An aspartate on a helix of TusB, a sulfurtransferase complex subunit from Marinobacter, was the most crowded spot in this site: a lysine, an arginine, a valine and another aspartate from the starting antibody Fv all gathered around it. Every structure and binding outcome here was computed, and none was measured in an assay.

Target sequence: MTSLHTLHILNKTPGHPRSAACMEALRPGDALLLTENAVLALATSGCRGINIPVYALMPDVKARGLEQNAGEAALVSYPDMVDLTARAQHIISW

Starting Fv: VH: QVQLVQSGAEVKKPGSSVKVSCKASGGSFSYSTISWVRQAPGQGLEWMGGIKLHVGRTNYAQKFQGRVTITADESTSTAYMELSSLRSEDTAVYYCARRPNTGRDYYRGYVWGQGTMVTVSS VL: QSVLTQPPSVSGAPGQRVTISCTGGNSYIGDENDVHWYQQLPGAAPKLLIYGNSNRPSGVPDRFSGSQSGTSASLAITGLQADDEADYYCQSVNDDRFVSFFGGGTQLTVL

Co-folded model of the target and the binder:
């Protein structure tokens, strides 16, 4: 099982300055978890070219009708998210 | 496109253990849920448990808790199910099934292995 | 003894419509669970027919359909063909809790 260095949890819209900062901070060995309005990035091509694992919280995707936009992003439940946080060495909330 | 190939049939004595392998090819193994399902001769399907590889989470059916262990080796794209303290009623065909956990099409790659017959007899 | 109840057998003539029920009470069929359906031909591994209550995977003919209402799910097969003779299973899945259950299975005979 591959270790996870930093889990980046983002809840800001794609246009928010914190979203841009989050994207710039991604490094090999990290993962990105999209929550709340950050899942809108699935609809805007904002996640294209990201070379680390991308996750999206399934309740937030469903609430916004974005199931068909998820592409290669892994959809996770709340219990799955807890498991991801437990595996990360570091967690950054944006 | 994804194919699952399981290990061969086994004959076991009561009280022993069996470990069945399930090797995946033609797809991303790490973003998969692998489930194990058994079927005794002439009987229905019975879910035993599974592993969500994308998050590293396992769970087991209550009936098998304490006797079953499900693991995976991502470097070989292989999942394993080990059942201990075997009894004659564990005689069954054991299947693995794989579901991808990405995108809107995650049931598109939902496939089953060919099954592994495990016979428990003295 | 499955927590999901299916009729043990159903039958129909070629061209007819048959339905297979799956009932399990609110604990197993309802808002927190999805129902999947599988076809198992003699000597073969099961094949997914319906997922998420009513969705067909690519390659499954539209004469197979699924529905869920209350604490019951149903698989409908229209235009019945001889090759539909098989065992059919429902499965209740709770993804959040990572647990599932199969129904006892239904043997479909095409007369």
């Amino acid at each position: 099982m591959t270790s996870l260095h930093t889990l980046h949890i983002l809840n800001k819209t794609p246009g928010h300055p914190r979203s841009a900062a989050c994207m710039e901070a991604l490094r090999p060995g990290d993962a990105l978890l999209l929550t709340e309005n950050a899942v809108l990035a699935l609809a805007t091509s904002g996640c294209r070219g990201i070379n680390i694992p991308v996750y999206a919280l399934m309740p937030d995707v469903k609430a916004r009708g974005l199931e068909q936009n998820a592409g290669e992003a892994a959809l996770v439940s709340y219990p799955d998210m807890v498991d991801l946080t437990a595996r990360a060495q570091h967690i950054i909330s944006w | 496109q994804v194919q699952l190939v399981q290990s061969g049939a086994e004959v076991k004595k009561p009280g022993s253990s069996v470990k069945v392998s399930c090797k995946a090819s033609g797809g991303s193994f790490s973003y998969s849920t692998i489930s194990w399902v058994r079927q005794a001769p002439g009987q229905g399907l019975e879910w035993m448990g599974g592993i969500k590889l994308h998050v590293g989470r396992t769970n087991y059916a209550q009936k098998f808790q304490g006797r079953v262990t499900i693991t995976a080796d991502e470097s070989t794209s292989t999942a394993y199910m080990e059942l201990s303290s075997l009894r004659s009623e564990d005689t069954a065909v054991y299947y693995c099934a794989r579901r991808p956990n990405t995108g809107r099409d995650y049931y598109r790659g939902y496939v089953w292995g060919q099954g592994t017959m495990v016979t428990v007899s003295s | 003894q499955s927590v999901l109840t299916q009729p043990p057998s159903v039958s129909g003539a070629p061209g007819q419509r048959v339905t297979i029920s799956c009932t399990g009470g609110n604990s197993y069929i309802g808002d927190e669970n999805d129902v999947h359906w599988y076809q198992q031909l003699p000597g073969a591994a099961p094949k997914l027919l319906i997922y998420g209550n009513s969705n067909r995977p690519s390659g499954v003919p539209d004469r197979f359909s699924g529905s869920q209402s209350g604490t019951s799910a149903s698989l409908a097969i229209t235009g019945l063909q001889a090759d539909d003779e098989a065992d059919y299973y429902c499965q209740s899945v709770n993804d959040d809790r990572f647990v599932s259950f199969f129904g006892g299975g239904t043997q479909l005979t095409v007369l």

HC and LC mark the binder's heavy and light chains, each numbered sequentially. That aspartate, target Asp80, formed salt bridges with HC Lys52 and Arg57 of CDR-H2, packed against HC Val55 and lay near LC Asp95. CDR-H3 used the backbone of HC Asn101 and Gly103 to hydrogen-bond with the backbone of a target loop and strand, at Gly71, Ala73 and Leu75. Each variant was built on and compared with the template, meaning the best design so far.

The first variant, HC p.Ser30Arg with HC p.His54Tyr, was predicted to bind more tightly. In CDR-H2, the tyrosine kept histidine's backbone hydrogen bond to target Tyr55, shifted its packing from that residue to Val76 and Asp80, and hydrogen-bonded to Asp80. HC position 30 made no steady contact either way, so the tyrosine seemed the likelier contributor, though it was not isolated. Both replacements entered the template.

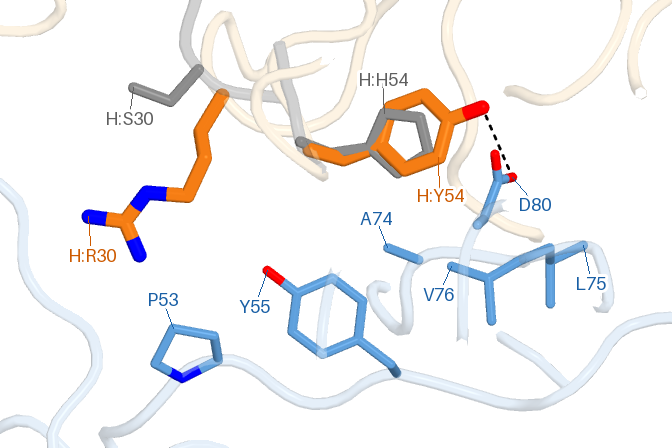
HC p.His54Tyr and p.Ser30Arg, with old side chains in gray, new ones in orange, and target residues including Tyr55, Val76 and Asp80 in blue. Each close-up shows one of several predicted models, with close polar atoms joined by dashes; the discussion ignores those that don't recur across predictions.

Combining HC p.Lys52Pro with LC p.Asp95Glu was predicted to weaken binding greatly, and no reliable pose emerged. Proline could not supply the lysine's salt bridge to target Asp80 and may have distorted CDR-H2, while glutamate retained the negative charge in CDR-L3.

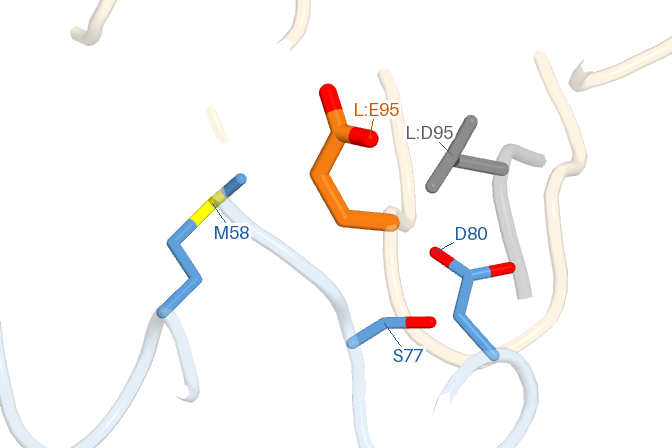
LC p.Asp95Glu with target Met58, Ser77 and Asp80.

HC p.Tyr54Arg plus HC p.Thr102Phe gave far weaker predicted binding. The complex could not be modelled with confidence. The tyrosine had engaged target Val76 and Asp80, and the threonine had rested on Glu72, so either losing the ring or crowding that loop could have been responsible.

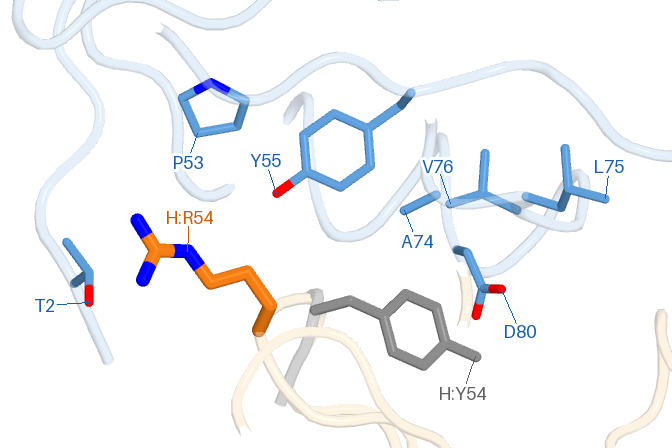
HC p.Tyr54Arg with target residues including Tyr55, Val76 and Asp80.

On its own, HC p.Gly56Asn was predicted to weaken binding. This CDR-H2 glycine had no steady contact, and asparagine only grazed target Met1. The contacts did not explain the loss; perhaps the loop needed glycine's backbone freedom.

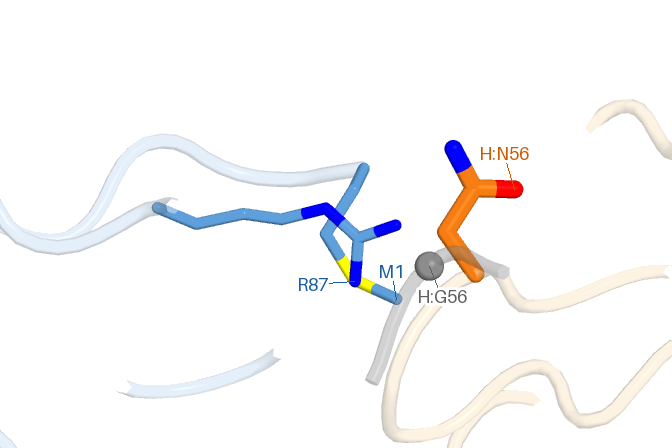
HC p.Gly56Asn with target Met1 and Arg87.

HC p.Arg104Asn, in CDR-H3, left predicted binding about the same, and the template stood. Asparagine gave up the salt bridge to target Glu72 but kept the packing and backbone pairing with Gly71, adding another hydrogen bond to that backbone. The salt bridge therefore looked replaceable.

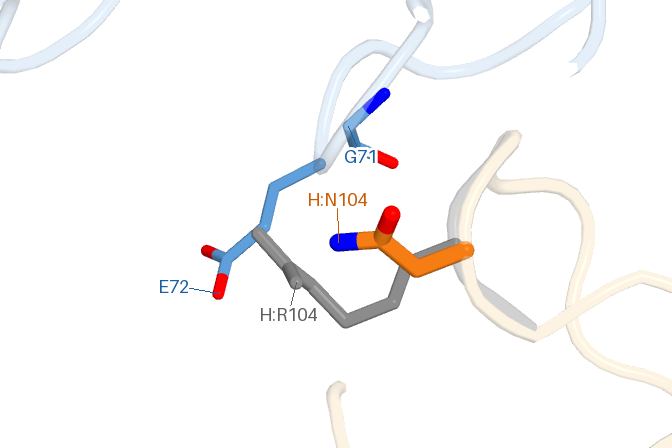
HC p.Arg104Asn with target Gly71 and Glu72.

The variant with HC p.Arg30Ile and HC p.Asn101Tyr was predicted to bind much more weakly, with no trustworthy placement on the target. HC Arg30 had lacked a steady contact, whereas HC Asn101 had paired with the backbone of target Leu75. A bulky ring may have disrupted that pairing, though the two effects were not separated.

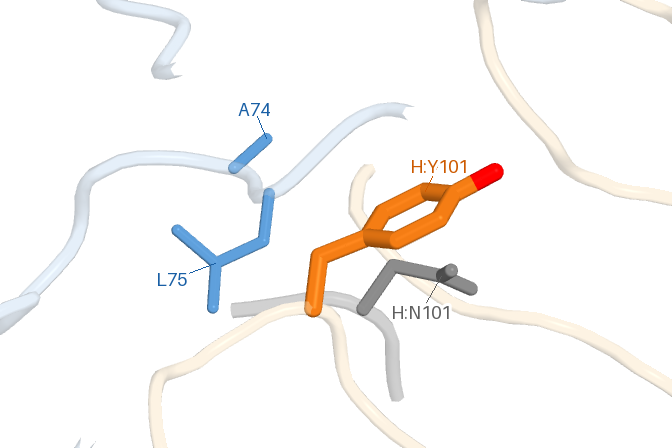
HC p.Asn101Tyr with target Ala74 and Leu75.

Together, HC p.Lys52Asn, p.Asn101Val and p.Tyr106Leu were predicted to weaken binding sharply. Valine preserved the backbone bond to target Leu75. However, the lysine's salt bridge to target Asp80 became a hydrogen bond, and where the CDR-H3 tyrosine had packed on target Met58 and Leu75, leucine merely brushed Glu67 and Leu75. Those losses plausibly outweighed the gains, which included a salt bridge from LC Asp34 to target Lys62.

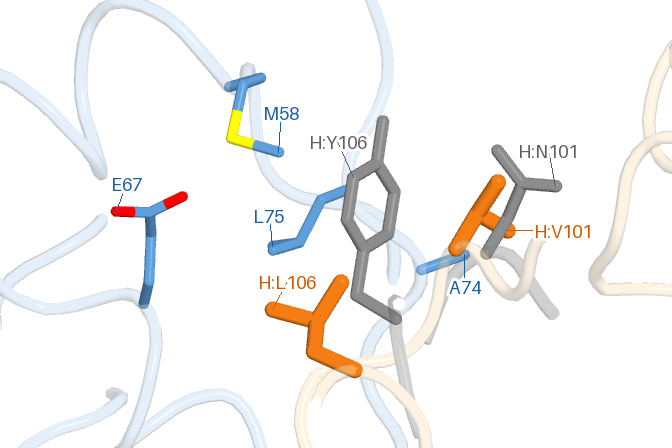
HC p.Asn101Val and p.Tyr106Leu with target Met58, Glu67, Ala74 and Leu75.

In CDR-H1, HC p.Tyr31Phe was predicted to strengthen binding. The ring still lay against target Pro53 and Ala74 and now also met Tyr55, although HC Tyr106 lost its packing on target Met58. Removing the hydroxyl probably let the ring settle better on this largely nonpolar patch. This variant became the template.

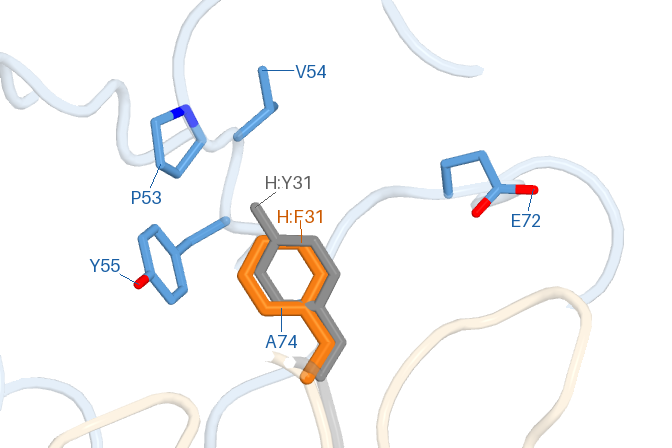
HC p.Tyr31Phe with target residues including Pro53, Tyr55 and Ala74.

Weaker binding was predicted for HC p.Ile51Leu with LC p.Asp95Gly. Neither residue at HC position 51 made a steady contact. Glycine removed a like charge near target Asp80, and HC Arg57 gained a salt bridge there. But HC Tyr54 lost its packing on target Asp80 and its backbone bond to Tyr55, and HC Arg104 lost its backbone bond to target Gly71. The rearrangement apparently cost more than the charge relief returned.

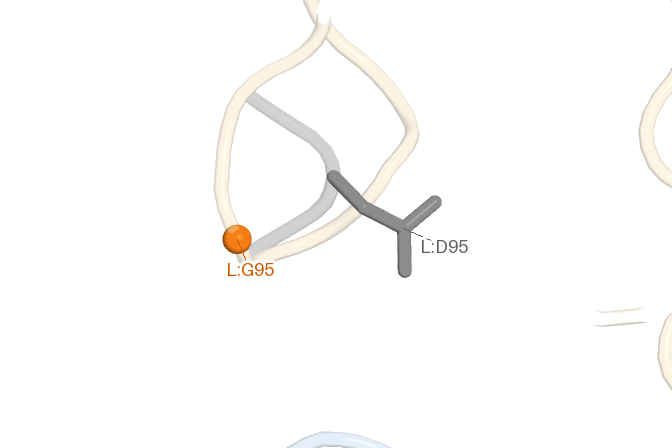
LC p.Asp95Gly, with the old binder laid onto the new pose and no target residue near enough to draw.

With HC p.Val55Trp and HC p.Thr102Glu, predicted binding became far weaker and the pose uncertain. The valine had fitted against target Asp80 and Asp83, where tryptophan may have been too large. The threonine had touched target Glu72 and Ala73, where another carboxylate could have been repelled.

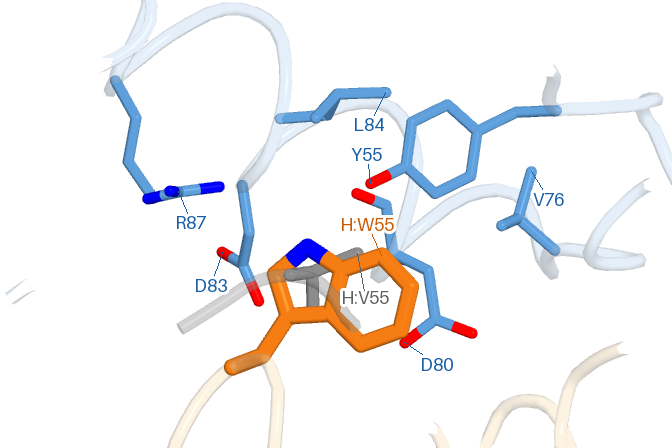
HC p.Val55Trp with target residues including Asp80, Asp83 and Leu84.

The single replacement HC p.Tyr54Leu was predicted to weaken binding severely. Leucine packed on target Tyr55 but lost the backbone bond to it, the packing on Val76 and Asp80, and the hydrogen bond to Asp80. Hydrophobicity alone seemed a poor substitute for a long ring with a polar tip.

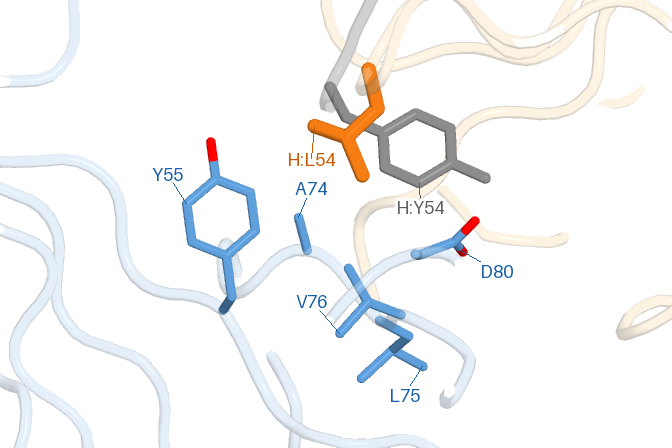
HC p.Tyr54Leu with target residues including Tyr55, Val76 and Asp80.

Pairing HC p.Arg104Tyr with LC p.Asn33Tyr made little difference to predicted binding, and neither was kept. The HC tyrosine packed on target Glu67 in place of arginine's contacts with Gly71 and Glu72, and HC Gly103 lost its backbone bond to target Ala73. The new packing may have offset those losses. LC position 33, in CDR-L1, had no steady contact before or after.

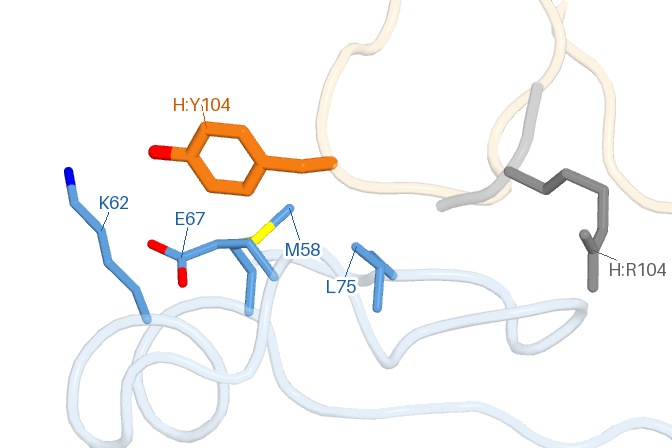
HC p.Arg104Tyr with target Met58, Lys62, Glu67 and Leu75, the old binder laid onto the new pose.

The LC p.Asp96Glu variant was predicted to bind more weakly. The longer CDR-L3 side chain still packed on target Pro79 and also reached Ser77, so the contacts offered no clear reason for the decline.

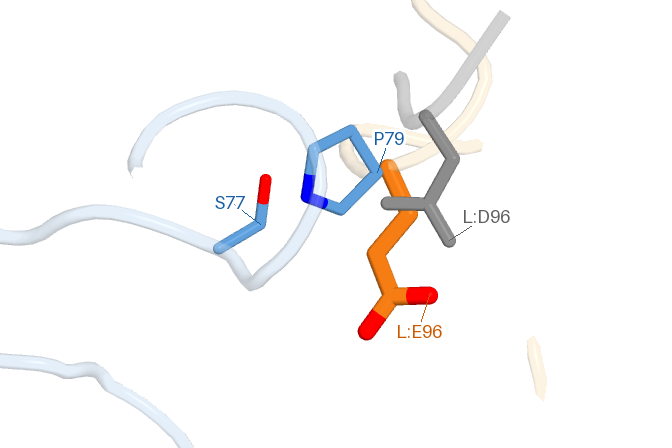
LC p.Asp96Glu with target Ser77 and Pro79.

HC p.Thr102Val was predicted to weaken binding. Threonine had packed on target Glu72 and Ala73, whereas valine only skimmed Gly71 through Ala74, and HC Arg104 lost its backbone bond to target Gly71. Because the two side chains are similar in size, the hydroxyl probably helped seat CDR-H3 against this loop.

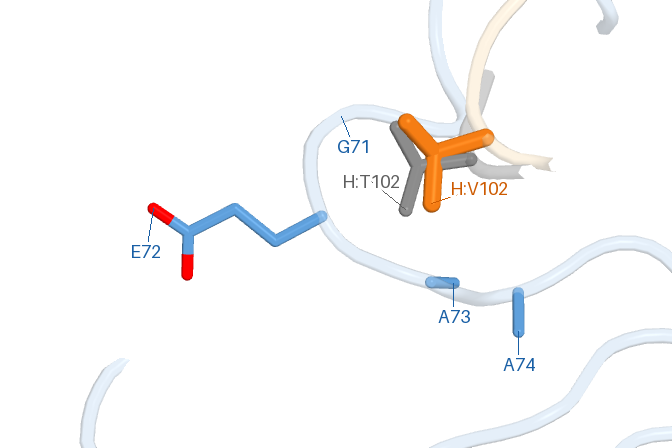
HC p.Thr102Val with target Gly71, Glu72, Ala73 and Ala74.

Three CDR-H3 replacements, HC p.Pro100Ser, p.Arg104Tyr and p.Asp105Gly, were jointly predicted to strengthen binding. This time HC Tyr104 kept the backbone bond to target Gly71 and packed on Gly71 and Glu72. HC Tyr106 gained packing on target Met58 and Leu75, as did HC Tyr107 on target Glu67. HC positions 100 and 105 still made no steady contact, but serine and glycine may have freed the loop to fit better. All three were carried forward.

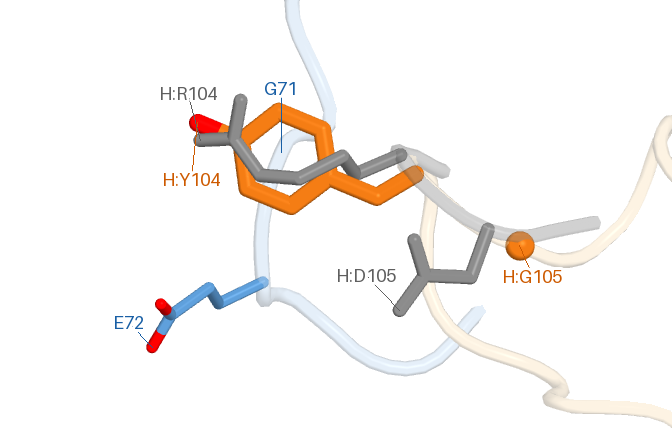
HC p.Arg104Tyr and p.Asp105Gly with target Gly71 and Glu72.

With HC p.Asn101Trp alone, the Fv was predicted to bind far more weakly and had no dependable pose. The asparagine's backbone had paired with target Leu75, and so close an approach probably left no room for an indole.

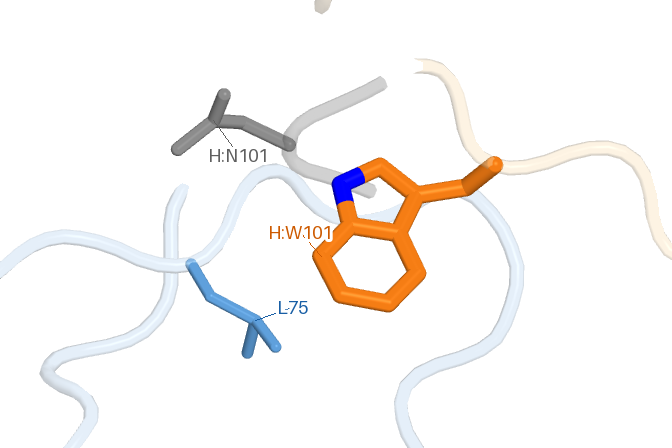
HC p.Asn101Trp with target Leu75, the variant laid onto the template's pose.

HC p.Thr102Leu, p.Gly103Asp and p.Tyr106Gln brought a large drop in predicted binding. Leucine packed on target Ala73 instead of Glu72, aspartate lost glycine's backbone bonds to target Gly71 and Ala73, and glutamine exchanged packing on target Met58 and Leu75 for a glancing touch on Gln68. HC Tyr104 moved onto the vacated patch and away from target Gly71, suggesting that the loop had slipped out of register.

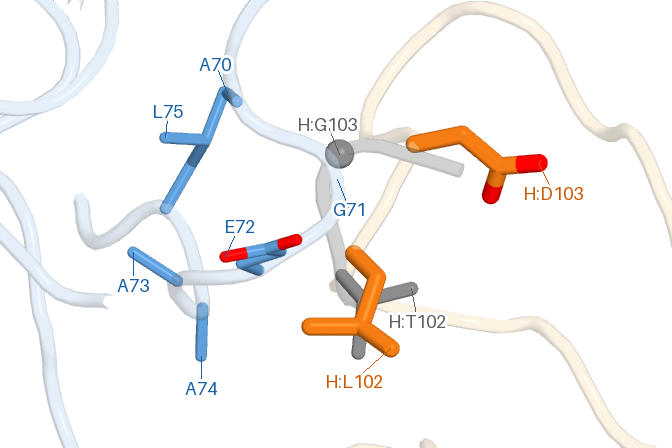
HC p.Thr102Leu and p.Gly103Asp with target Ala70 through Leu75.

The HC p.Tyr107Arg variant was predicted to bind more tightly and became the template. Tyrosine had packed on target Glu67, while arginine made no steady contact, so the benefit was presumably indirect. HC Asn101 added a hydrogen bond to the backbone of target Leu75, HC Thr102 regained packing on target Ala73, and LC Asp96 hydrogen-bonded to target Ser77, although HC Tyr104 lost its backbone bond to target Gly71.

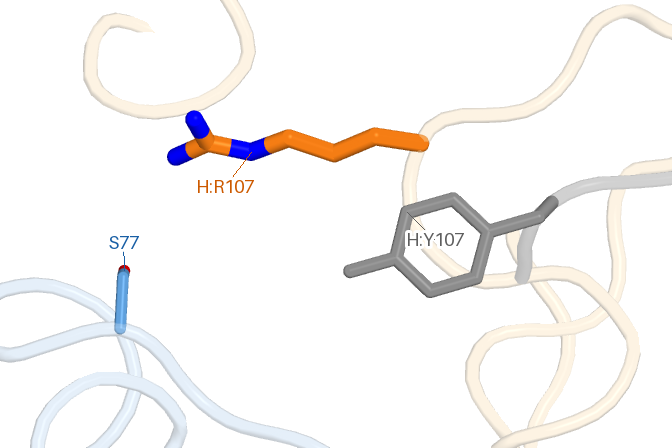
HC p.Tyr107Arg with target Ser77, the old binder laid onto the new pose.

That variant was the best overall, with a confidently modelled interface, and was predicted to bind far more tightly than the starting Fv. It carried HC p.Ser30Arg, p.Tyr31Phe, p.His54Tyr, p.Pro100Ser, p.Arg104Tyr, p.Asp105Gly and p.Tyr107Arg, with the LC unchanged.

Final Fv: VH: QVQLVQSGAEVKKPGSSVKVSCKASGGSFRFSTISWVRQAPGQGLEWMGGIKLYVGRTNYAQKFQGRVTITADESTSTAYMELSSLRSEDTAVYYCARRSNTGYGYRRGYVWGQGTMVTVSS VL: QSVLTQPPSVSGAPGQRVTISCTGGNSYIGDENDVHWYQQLPGAAPKLLIYGNSNRPSGVPDRFSGSQSGTSASLAITGLQADDEADYYCQSVNDDRFVSFFGGGTQLTVL

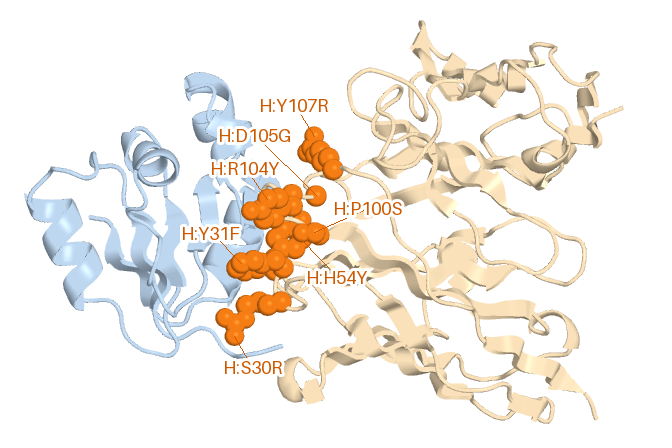
The whole final complex, with the target in pale blue, the binder in pale orange and side chains that differ from the start as orange spheres.

At the target's Asp80 and Asp83 helix, the predictions favored HC Tyr54 for both packing and hydrogen bonding, accompanied by positive HC Lys52 and Arg57, compact HC Val55 and flexible HC Gly56. Over target Pro53, Tyr55 and Ala74, they favored the nonpolar ring of HC Phe31. Along target Gly71 to Leu75, they favored close backbone pairing by the small HC Asn101, Thr102 and Gly103 segment, with aromatic HC Tyr106 covering target Met58 and Leu75. HC position 104 tolerated varied side chains, and HC position 107 needed no direct contact.

The clearest things to avoid were leucine at HC 54, a large aromatic at HC 101, valine at HC 102, asparagine at HC 56 and a longer acid at LC 96. Replacements at HC 52, 55, 103 and 106 also came with much weaker predicted binding, but only in combinations, so their individual importance remained an inference.